# An antibody Fv at the surface of an S26 signal peptidase

The target is an S26 family signal peptidase from *Hyphomonas chukchiensis*.

Target sequence: MDGVSRGDLVVSNLPEEASKLASERHYLAPGIPVIKTVRALDGDRVCEIDGVLEINGAPTVRLLPADRLGRALPSPWKGCSQLQPGEVLLLSDRTPDSFDGRYFGAVRKSDIVGQAVWLGGAGKQPVEDGFEESGMRPEVT

Starting Fv, numbered sequentially along each chain: VH: DVQLQESGPSLVKPSQTLSLTCSVTGDSIILENWSWIRKFPGNRLEYMGYVLFAGRKTYNPSLKSRISITRDTSKNQYYLDLNSVTTEDTATYYCANNTDPYWGQGTLVTVSA VL: DIVLTQSPATLSVTPGNSVSLSCRASQSVSSYLHWYQQKSHESPRLLIKAVSKLLSGIPSRFSGSGSGTDFTLSINSVETEDFGMYFCQQSWSSNYTFGGGTKLEIK

The predicted pose of the binder on its target:
């Protein structure tokens, strides 16, 4: 998917290992893509220290050490890493429970299947609970 | 208890490929970031590379044409291959996670004709 | 690559005295600077992460300070078990690097 920009709402497949983990832990059904916001692109520096994710030095989200059942969560950003061409960091800022790029790392632009817009948005927020099932289907443009 | 154990040859000839295995017990390697580190004679330490959750790999640029780190999550093992070795690759090789305290005991590999 | 320069290369100390070990980075590493100890015949052991945060089980006589390019590991009242090698390591760059080490030895 070319032409993604920071702040875009996108629909993406998970990396294979992340999709397997999410299915085994009942965060998401197998093969269900996620809807998340593009928060970093190639050339951006992503760092984690003390459970805080920073993008280019700016704090963004916190990482939980475990899910609601006490099972450990991945921590791929310990230290810093600069995103490579074709890599995208996907986050949701709306809940601390989002299963997103803070835990599974960057996705490839090829994993992004479309951009999204909110449908029926009166009174309804997008809900991408990383540790709870999502109740909302995205519309791919 | 998490334990790491390096295994492989202690002697490798120049121009050959050095192949090492890290076996992890007591936890799954799928959730952690796992690395290879080596210590040269004279106490210099070098990060060689690491594999992250979801399979992303990062290699030391000085090694990038010679190094491969792979894993088998069903065996809970990850591997180092370093090709075209020279005597300068003589070192003690450690497997470790990025969240210490989990380091292997290290294995000395000598590269000699 | 970010070069970490440790000084002194060797530090001789009588047990009970205090010491400070220096690590200087060739460019800022922010607070992404860590300290390892390696005793003879042992694997490296992380002592302090993120400049100043002691890991669980590390004696409180160890402390870290600094920021940016200049960092210090301090050991108050050195004990005989503290002798060995000390390395700083940065994780600011994706290419992690270690310092050359300081050998702490009995005087």
């Amino acid at each position: 998917m070319d032409g993604v920009s920071r702040g875009d709402l996108v629909v993406s497949n998970l990396p294979e290992e992340a999709s397997k983990l999410a299915s085994e832990r009942h965060y998401l059904a197998p093969g269900i893509p996620v809807i998340k916001t593009v928060r970093a692109l190639d050339g951006d520096r992503v760092c984690e220290i003390d459970g805080v994710l920073e993008i280019n030095g700016a704090p963004t989200v916190r990482l939980l050490p475990a899910d609601r059942l006490g099972r450990a969560l991945p921590s791929p950003w310990k230290g810093c890493s600069q995103l490579q061409p074709g890599e995208v960091l996907l986050l949701s800022d709306r809940t601390p429970d989002s299963f997103d790029g803070r835990y599974f790392g960057a996705v490839r632009k090829s994993d992004i299947v479309g951009q999204a817009v909110w449908l029926g948005g009166a009174g309804k927020q997008p809900v991408e609970d990383g540790f709870e099932e999502s109740g909302m289907r995205p519309e791919v443009t | 208890d998490v334990q790491l154990q390096e295994s492989g040859p202690s002697l490798v000839k120049p121009s050959q490929t050095l192949s090492l295995t890290c076996s992890v017990t007591g936890d799954s390697i799928i959730l952690e970031n796992w690395s290879w580190i080596r210590k040269f004679p004279g106490n210099r330490l070098e990060y060689m590379g690491y594999v992250l959750f979801a399979g992303r790999k990062t290699y030391n640029p000085s090694l990038k044409s010679r190094i491969s780190i792979t894993r088998d999550t069903s065996k809970n093992q990850y591997y180092l291959d370093l090709n075209s070795v020279t005597t300068e690759d003589t070192a003690t090789y450690y497997c470790a996670n990025n969240t210490d305290p989990y380091w292997g005991q290290g294995t000395l590999v000598t590269v000699s004709a | 690559d970010i070069v970490l320069t440790q000084s002194p290369a060797t530090l001789s100390v009588t047990p009970g005295n205090s010491v400070s070990l220096s690590c200087r980075a060739s460019q800022s590493v922010s607070s992404y600077l860590h300290w390892y100890q390696q005793k003879s015949h042992e694997s490296p052991r992380l002592l302090i992460k993120a400049v100043s945060k002691l890991l669980s089980g590390i004696p409180s006589r160890f402390s870290g300070s600094g920021s940016g390019t200049d960092f210090t590991l301090s050991i108050n009242s050195v004990e005989t078990e503290d002798f060995g090698m000390y390395f700083c390591q940065q994780s600011w760059s994706s290419n992690y690097t270690f310092g050359g080490g300081t050998k702490l030895e009995i005087k």

All structures and effects on binding described here are computed, and none has been tested by experiment.

## The heavy chain against the target's helices

The first candidate, heavy-chain F53Y with light-chain S94P, is predicted to bind worse than the starting design. In CDR-H2, F53 lies against target E17, A18, L21, P74 and F104, whereas tyrosine keeps only P74. Its hydroxyl may fit poorly in this largely nonpolar site. In CDR-L3, proline rests on target S81 and Q82 but loses serine's hydrogen bond to the Q82 backbone. Either replacement could be responsible.

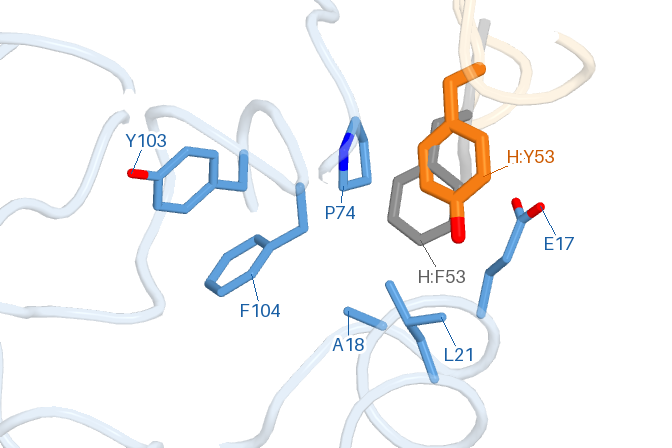
Heavy-chain F53Y near target E17, A18, L21, P74, Y103 and F104, with the old side chain gray, the new one orange and target residues blue. Here and below, any dashes link polar atoms that lie close in one sampled model; the discussion ignores those that don't recur across predictions.

Heavy-chain L31T with light-chain A50R is expected to reduce affinity. In CDR-H1, leucine covers target L21, A72 and P74, and the shorter, more polar threonine misses A72. In CDR-L2, arginine touches target I49 just as alanine does, but nearby light-chain Y32 loses its hydrogen bond to target E54. The cost cannot be assigned to one replacement.

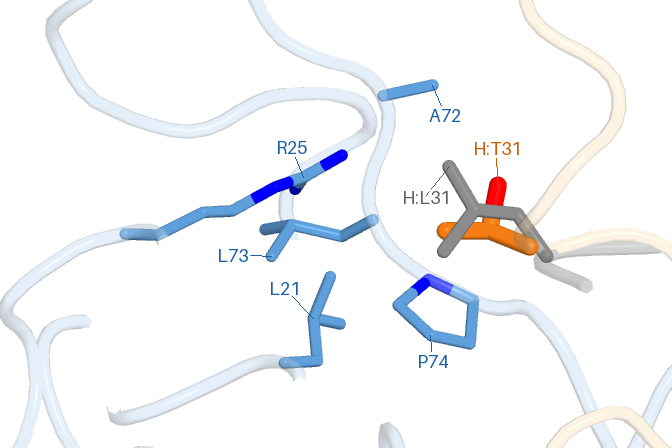
Heavy-chain L31T near target L21, R25, A72, L73 and P74.

## Around the target's C47 and C80

Light-chain W92Q/Y96W is predicted to bind far worse. In CDR-L3, W92 lies across target R45, C47 and C80 and hydrogen-bonds to R45 through its backbone, while Y96 bonds to the target K78 backbone. The candidate removes one broad ring and enlarges another, but its modeled placement is too uncertain to show the new contacts.

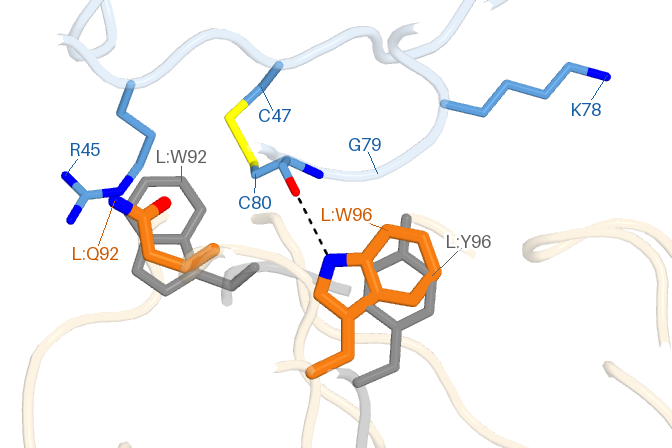
Light-chain W92Q/Y96W near target R45, C47, K78, G79 and C80.

A large loss of affinity is expected from heavy-chain R56E with light-chain Y96Q. In CDR-H2, R56 hydrogen-bonds to target S81 and forms a salt bridge with E87, so glutamate could turn attraction into repulsion. Y96 changes too, however, and no reliable binding geometry emerges to test that explanation.

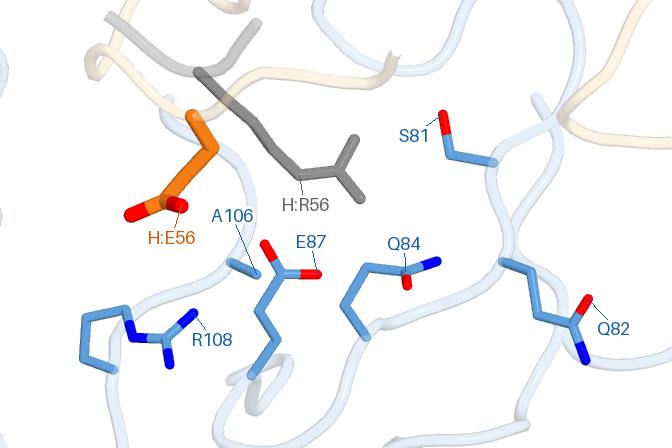
Heavy-chain R56E near target S81, Q82, Q84, E87, A106 and R108.

Light-chain Y32F/S93R is predicted to bind much worse. In CDR-L1, phenylalanine preserves tyrosine's contacts with target C47, I49, G79 and C80 but lacks the hydroxyl that bonds to E54. In CDR-L3, arginine replaces a marginal serine and brings positive charge close to target R45. Both the lost bond and the repulsion are plausible causes.

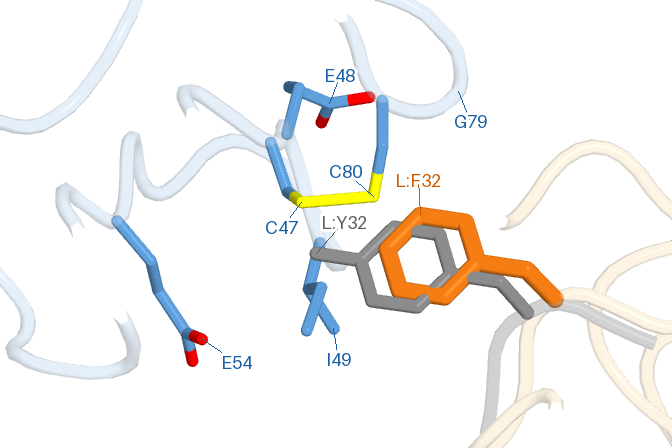
Light-chain Y32F near target C47, E48, I49, E54, G79 and C80.

Light-chain S93Q alone is expected to leave affinity about the same. Like serine, glutamine only grazes target R45 and C80, which suggests that this edge position has room for a longer neutral side chain but gains little from it.

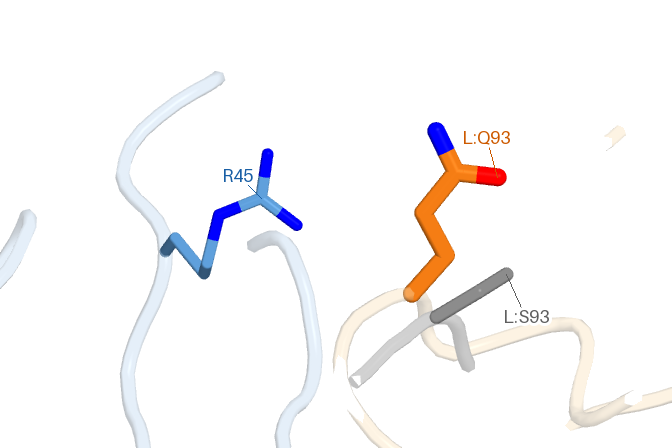
Light-chain S93Q beside target R45.

With light-chain Y96M, predicted binding is essentially unchanged. Tyrosine's hydrogen bond to the target K78 backbone gives way to methionine packing against that lysine, and heavy-chain N98 also comes into contact with it. The new packing may offset the lost bond. Neither this replacement nor S93Q is kept.

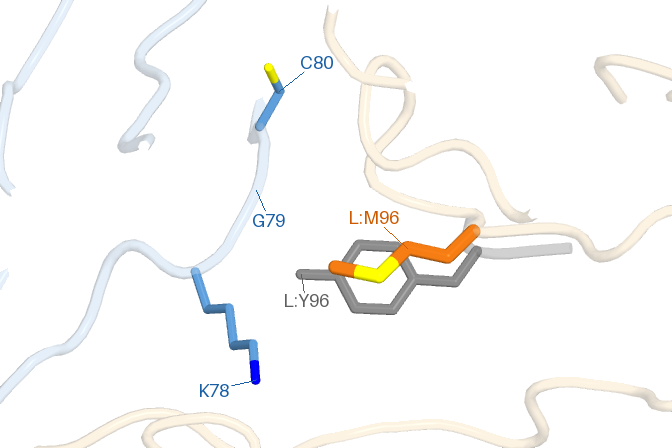
Light-chain Y96M near target K78, G79 and C80.

Light-chain Y32G is expected to reduce affinity sharply. Glycine has neither the ring that covers target C47, I49, G79 and C80 nor the hydroxyl that reaches E54. The Fv can no longer be placed with confidence, consistent with Y32 serving as an anchor.

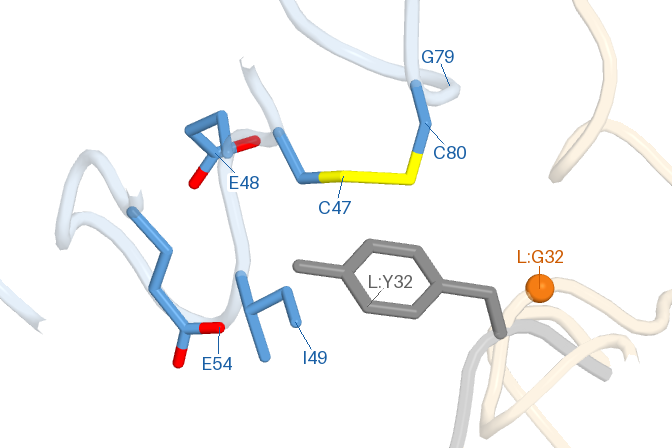
Light-chain Y32G near target C47, E48, I49, E54, G79 and C80.

Light-chain S91D is predicted to bind better. Aspartate retains this CDR-L3 position's backbone hydrogen bond with target C80 and adds contact with G79, while light-chain Y96 gains a bond to the C80 backbone. A closer fit to this loop, with negative charge near target K78, may explain the gain. The candidate replaces the starting design as the best design so far.

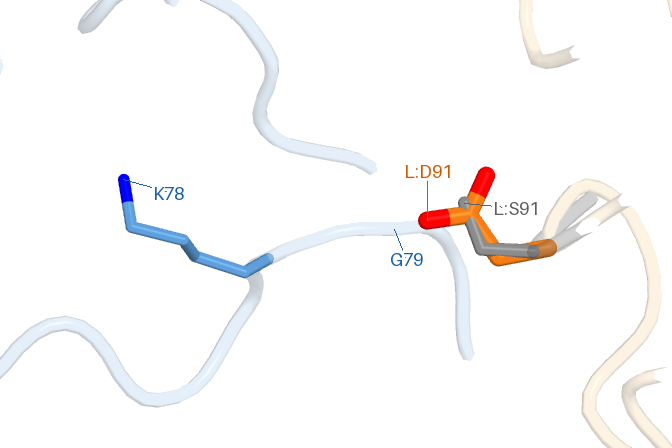
Light-chain S91D near target K78 and G79.

Added to that design, light-chain W92Q is predicted to bind far worse. Glutamine merely brushes target R45 and C80, losing tryptophan's packing and the backbone hydrogen bond to R45. Light-chain Y32 also loses contact with target G79. Made alone, the replacement suggests that a flexible amide cannot stand in for a broad, flat ring here.

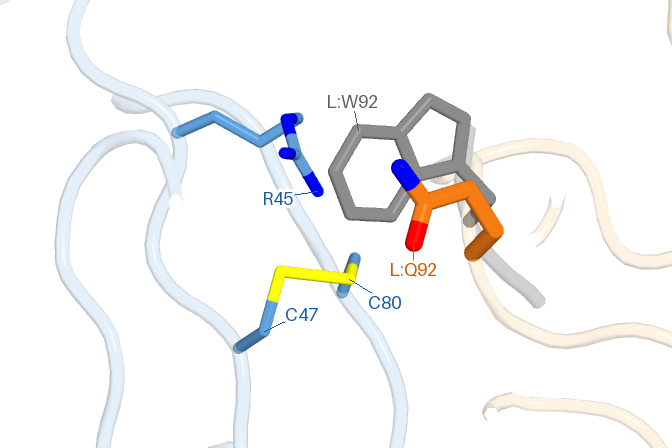
Light-chain W92Q near target R45, C47 and C80.

## Charge and size in CDR-H1 and CDR-H2

Heavy-chain N33D is expected to reduce affinity greatly. In CDR-H1, asparagine hydrogen-bonds to the backbone of target S75, whereas aspartate makes only faint contact with S75 and P76. The shapes are nearly identical, but aspartate cannot normally donate a side-chain hydrogen bond, so this site probably needs a donor.

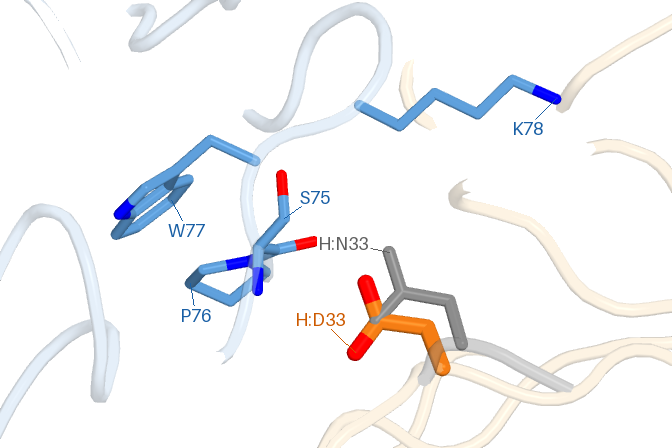
Heavy-chain N33D near target S75, P76, W77 and K78.

The candidate carrying heavy-chain R56A is predicted to bind worse. In the best design so far, arginine bonds to target S81 and the Q82 backbone and pairs with E87. Alanine holds none of these contacts. Heavy-chain Y50 picks up a hydrogen bond to S81, but that apparently does not make up for arginine's reach and charge.

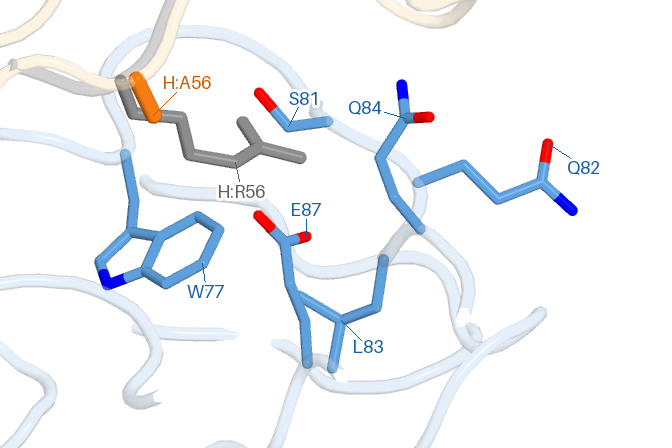
Heavy-chain R56A near target W77, S81, Q82, L83, Q84 and E87.

Heavy-chain I30R is expected to enhance affinity. Isoleucine has no lasting contact with the target, while arginine extends from CDR-H1 to form a salt bridge with E24 on a target helix. This pairing seems to outweigh the loss of polar contacts from heavy-chain A54 and R71 to target E17. I30R joins light-chain S91D in the best design so far.

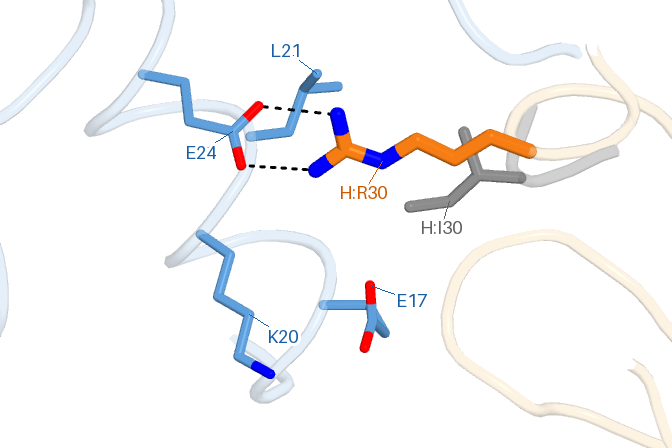
Heavy-chain I30R near target E17, K20, L21 and E24.

Better binding is predicted for heavy-chain E32G/L52A. E32 makes no steady contact, and glycine only skims target S75; alanine in CDR-H2 rests on target P76, as leucine does. The gains appear elsewhere: heavy-chain L31 forms a backbone hydrogen bond with S75, and heavy-chain Y47 and Y50 meet target K78. Smaller residues may let this target loop settle closer, although bonds to target Q82 and the contact between light-chain W92 and target C47 disappear. Neither replacement can be credited alone, and both enter the best design so far.

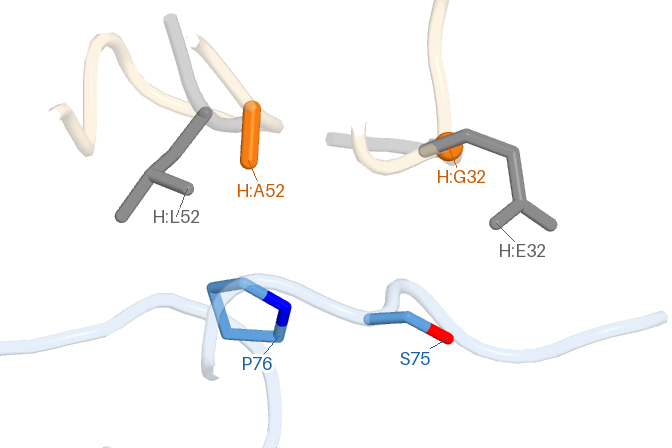
Heavy-chain E32G/L52A near target S75 and P76.

## The light chain's aromatic positions

Heavy-chain D100L with light-chain W92Y is predicted to bind about as well as the best design so far, and is not carried forward. Neither residue at heavy-chain position 100, in CDR-H3, steadily engages the target. Tyrosine reproduces tryptophan's packing on target R45 and C80 and its backbone bond to R45. Set beside W92Q, this suggests that an aromatic face matters more than tryptophan itself.

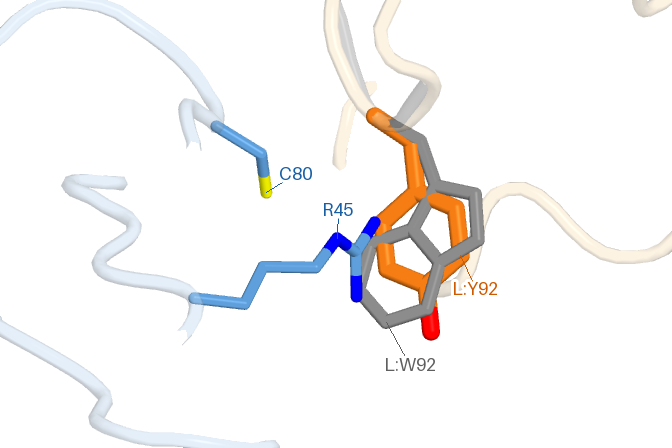
Light-chain W92Y beside target R45 and C80.

Light-chain Y32D is expected to reduce affinity severely. Tyrosine covers target C47, E48, I49, G79 and C80 and bonds to E54. Aspartate gives up these contacts and sits near the like charge of target D50, and the Fv shifts on the target. As with glycine, losing the ring is a likely cause, here perhaps compounded by repulsion.

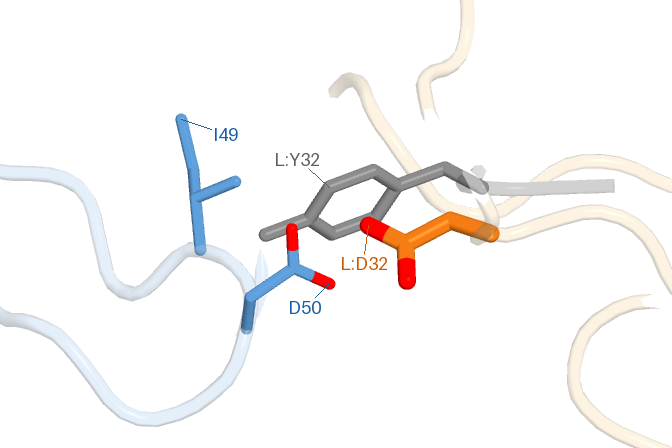
Light-chain Y32D near target I49 and D50, with the old binder superimposed on the new pose.

## The interface as a whole

The best design overall carries heavy-chain I30R/E32G/L52A and light-chain S91D, and is predicted to bind far better than the starting Fv. In its confidently modeled interface, light-chain D91 forms a salt bridge with target K78, and heavy-chain A54 and R71 again engage target E17.

Final Fv: VH: DVQLQESGPSLVKPSQTLSLTCSVTGDSIRLGNWSWIRKFPGNRLEYMGYVAFAGRKTYNPSLKSRISITRDTSKNQYYLDLNSVTTEDTATYYCANNTDPYWGQGTLVTVSA VL: DIVLTQSPATLSVTPGNSVSLSCRASQSVSSYLHWYQQKSHESPRLLIKAVSKLLSGIPSRFSGSGSGTDFTLSINSVETEDFGMYFCQQDWSSNYTFGGGTKLEIK

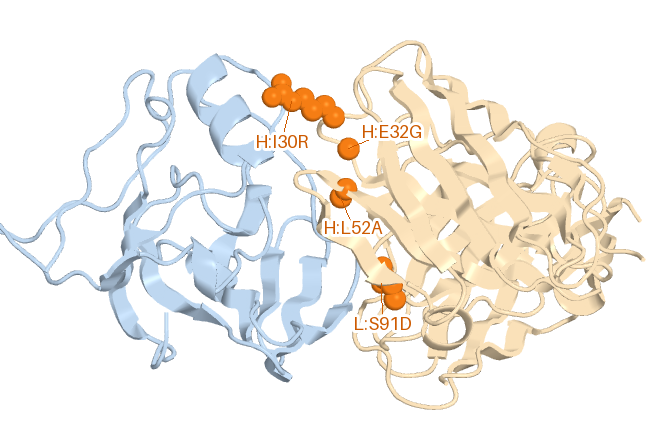
The final complex, with the target pale blue, the binder pale orange and side chains that differ from the start shown as orange spheres.

On the light chain, the predictions favor aromatic cover for the target surface around C47 and C80: tyrosine at 32, with its hydroxyl reaching target E54, and tryptophan or apparently tyrosine at 92. Aspartate suits position 91, beside target K78 and G79. Position 93 tolerates glutamine, and 96 tolerates methionine.

On the heavy chain, they favor arginines at 30 and 56, facing target E24 and E87, and asparagine at 33 for the target S75 backbone. Small residues at 32 and 52 are favored as a pair. Nonpolar L31 and F53 appear worth keeping against target L21 and P74, though each is replaced only alongside another residue.

The predictions argue against removing the ring at light-chain 32 or 92, putting aspartate at heavy-chain 33, or trimming heavy-chain R56. Less conclusively, they also warn against placing like charges next to target R45, D50 or E87.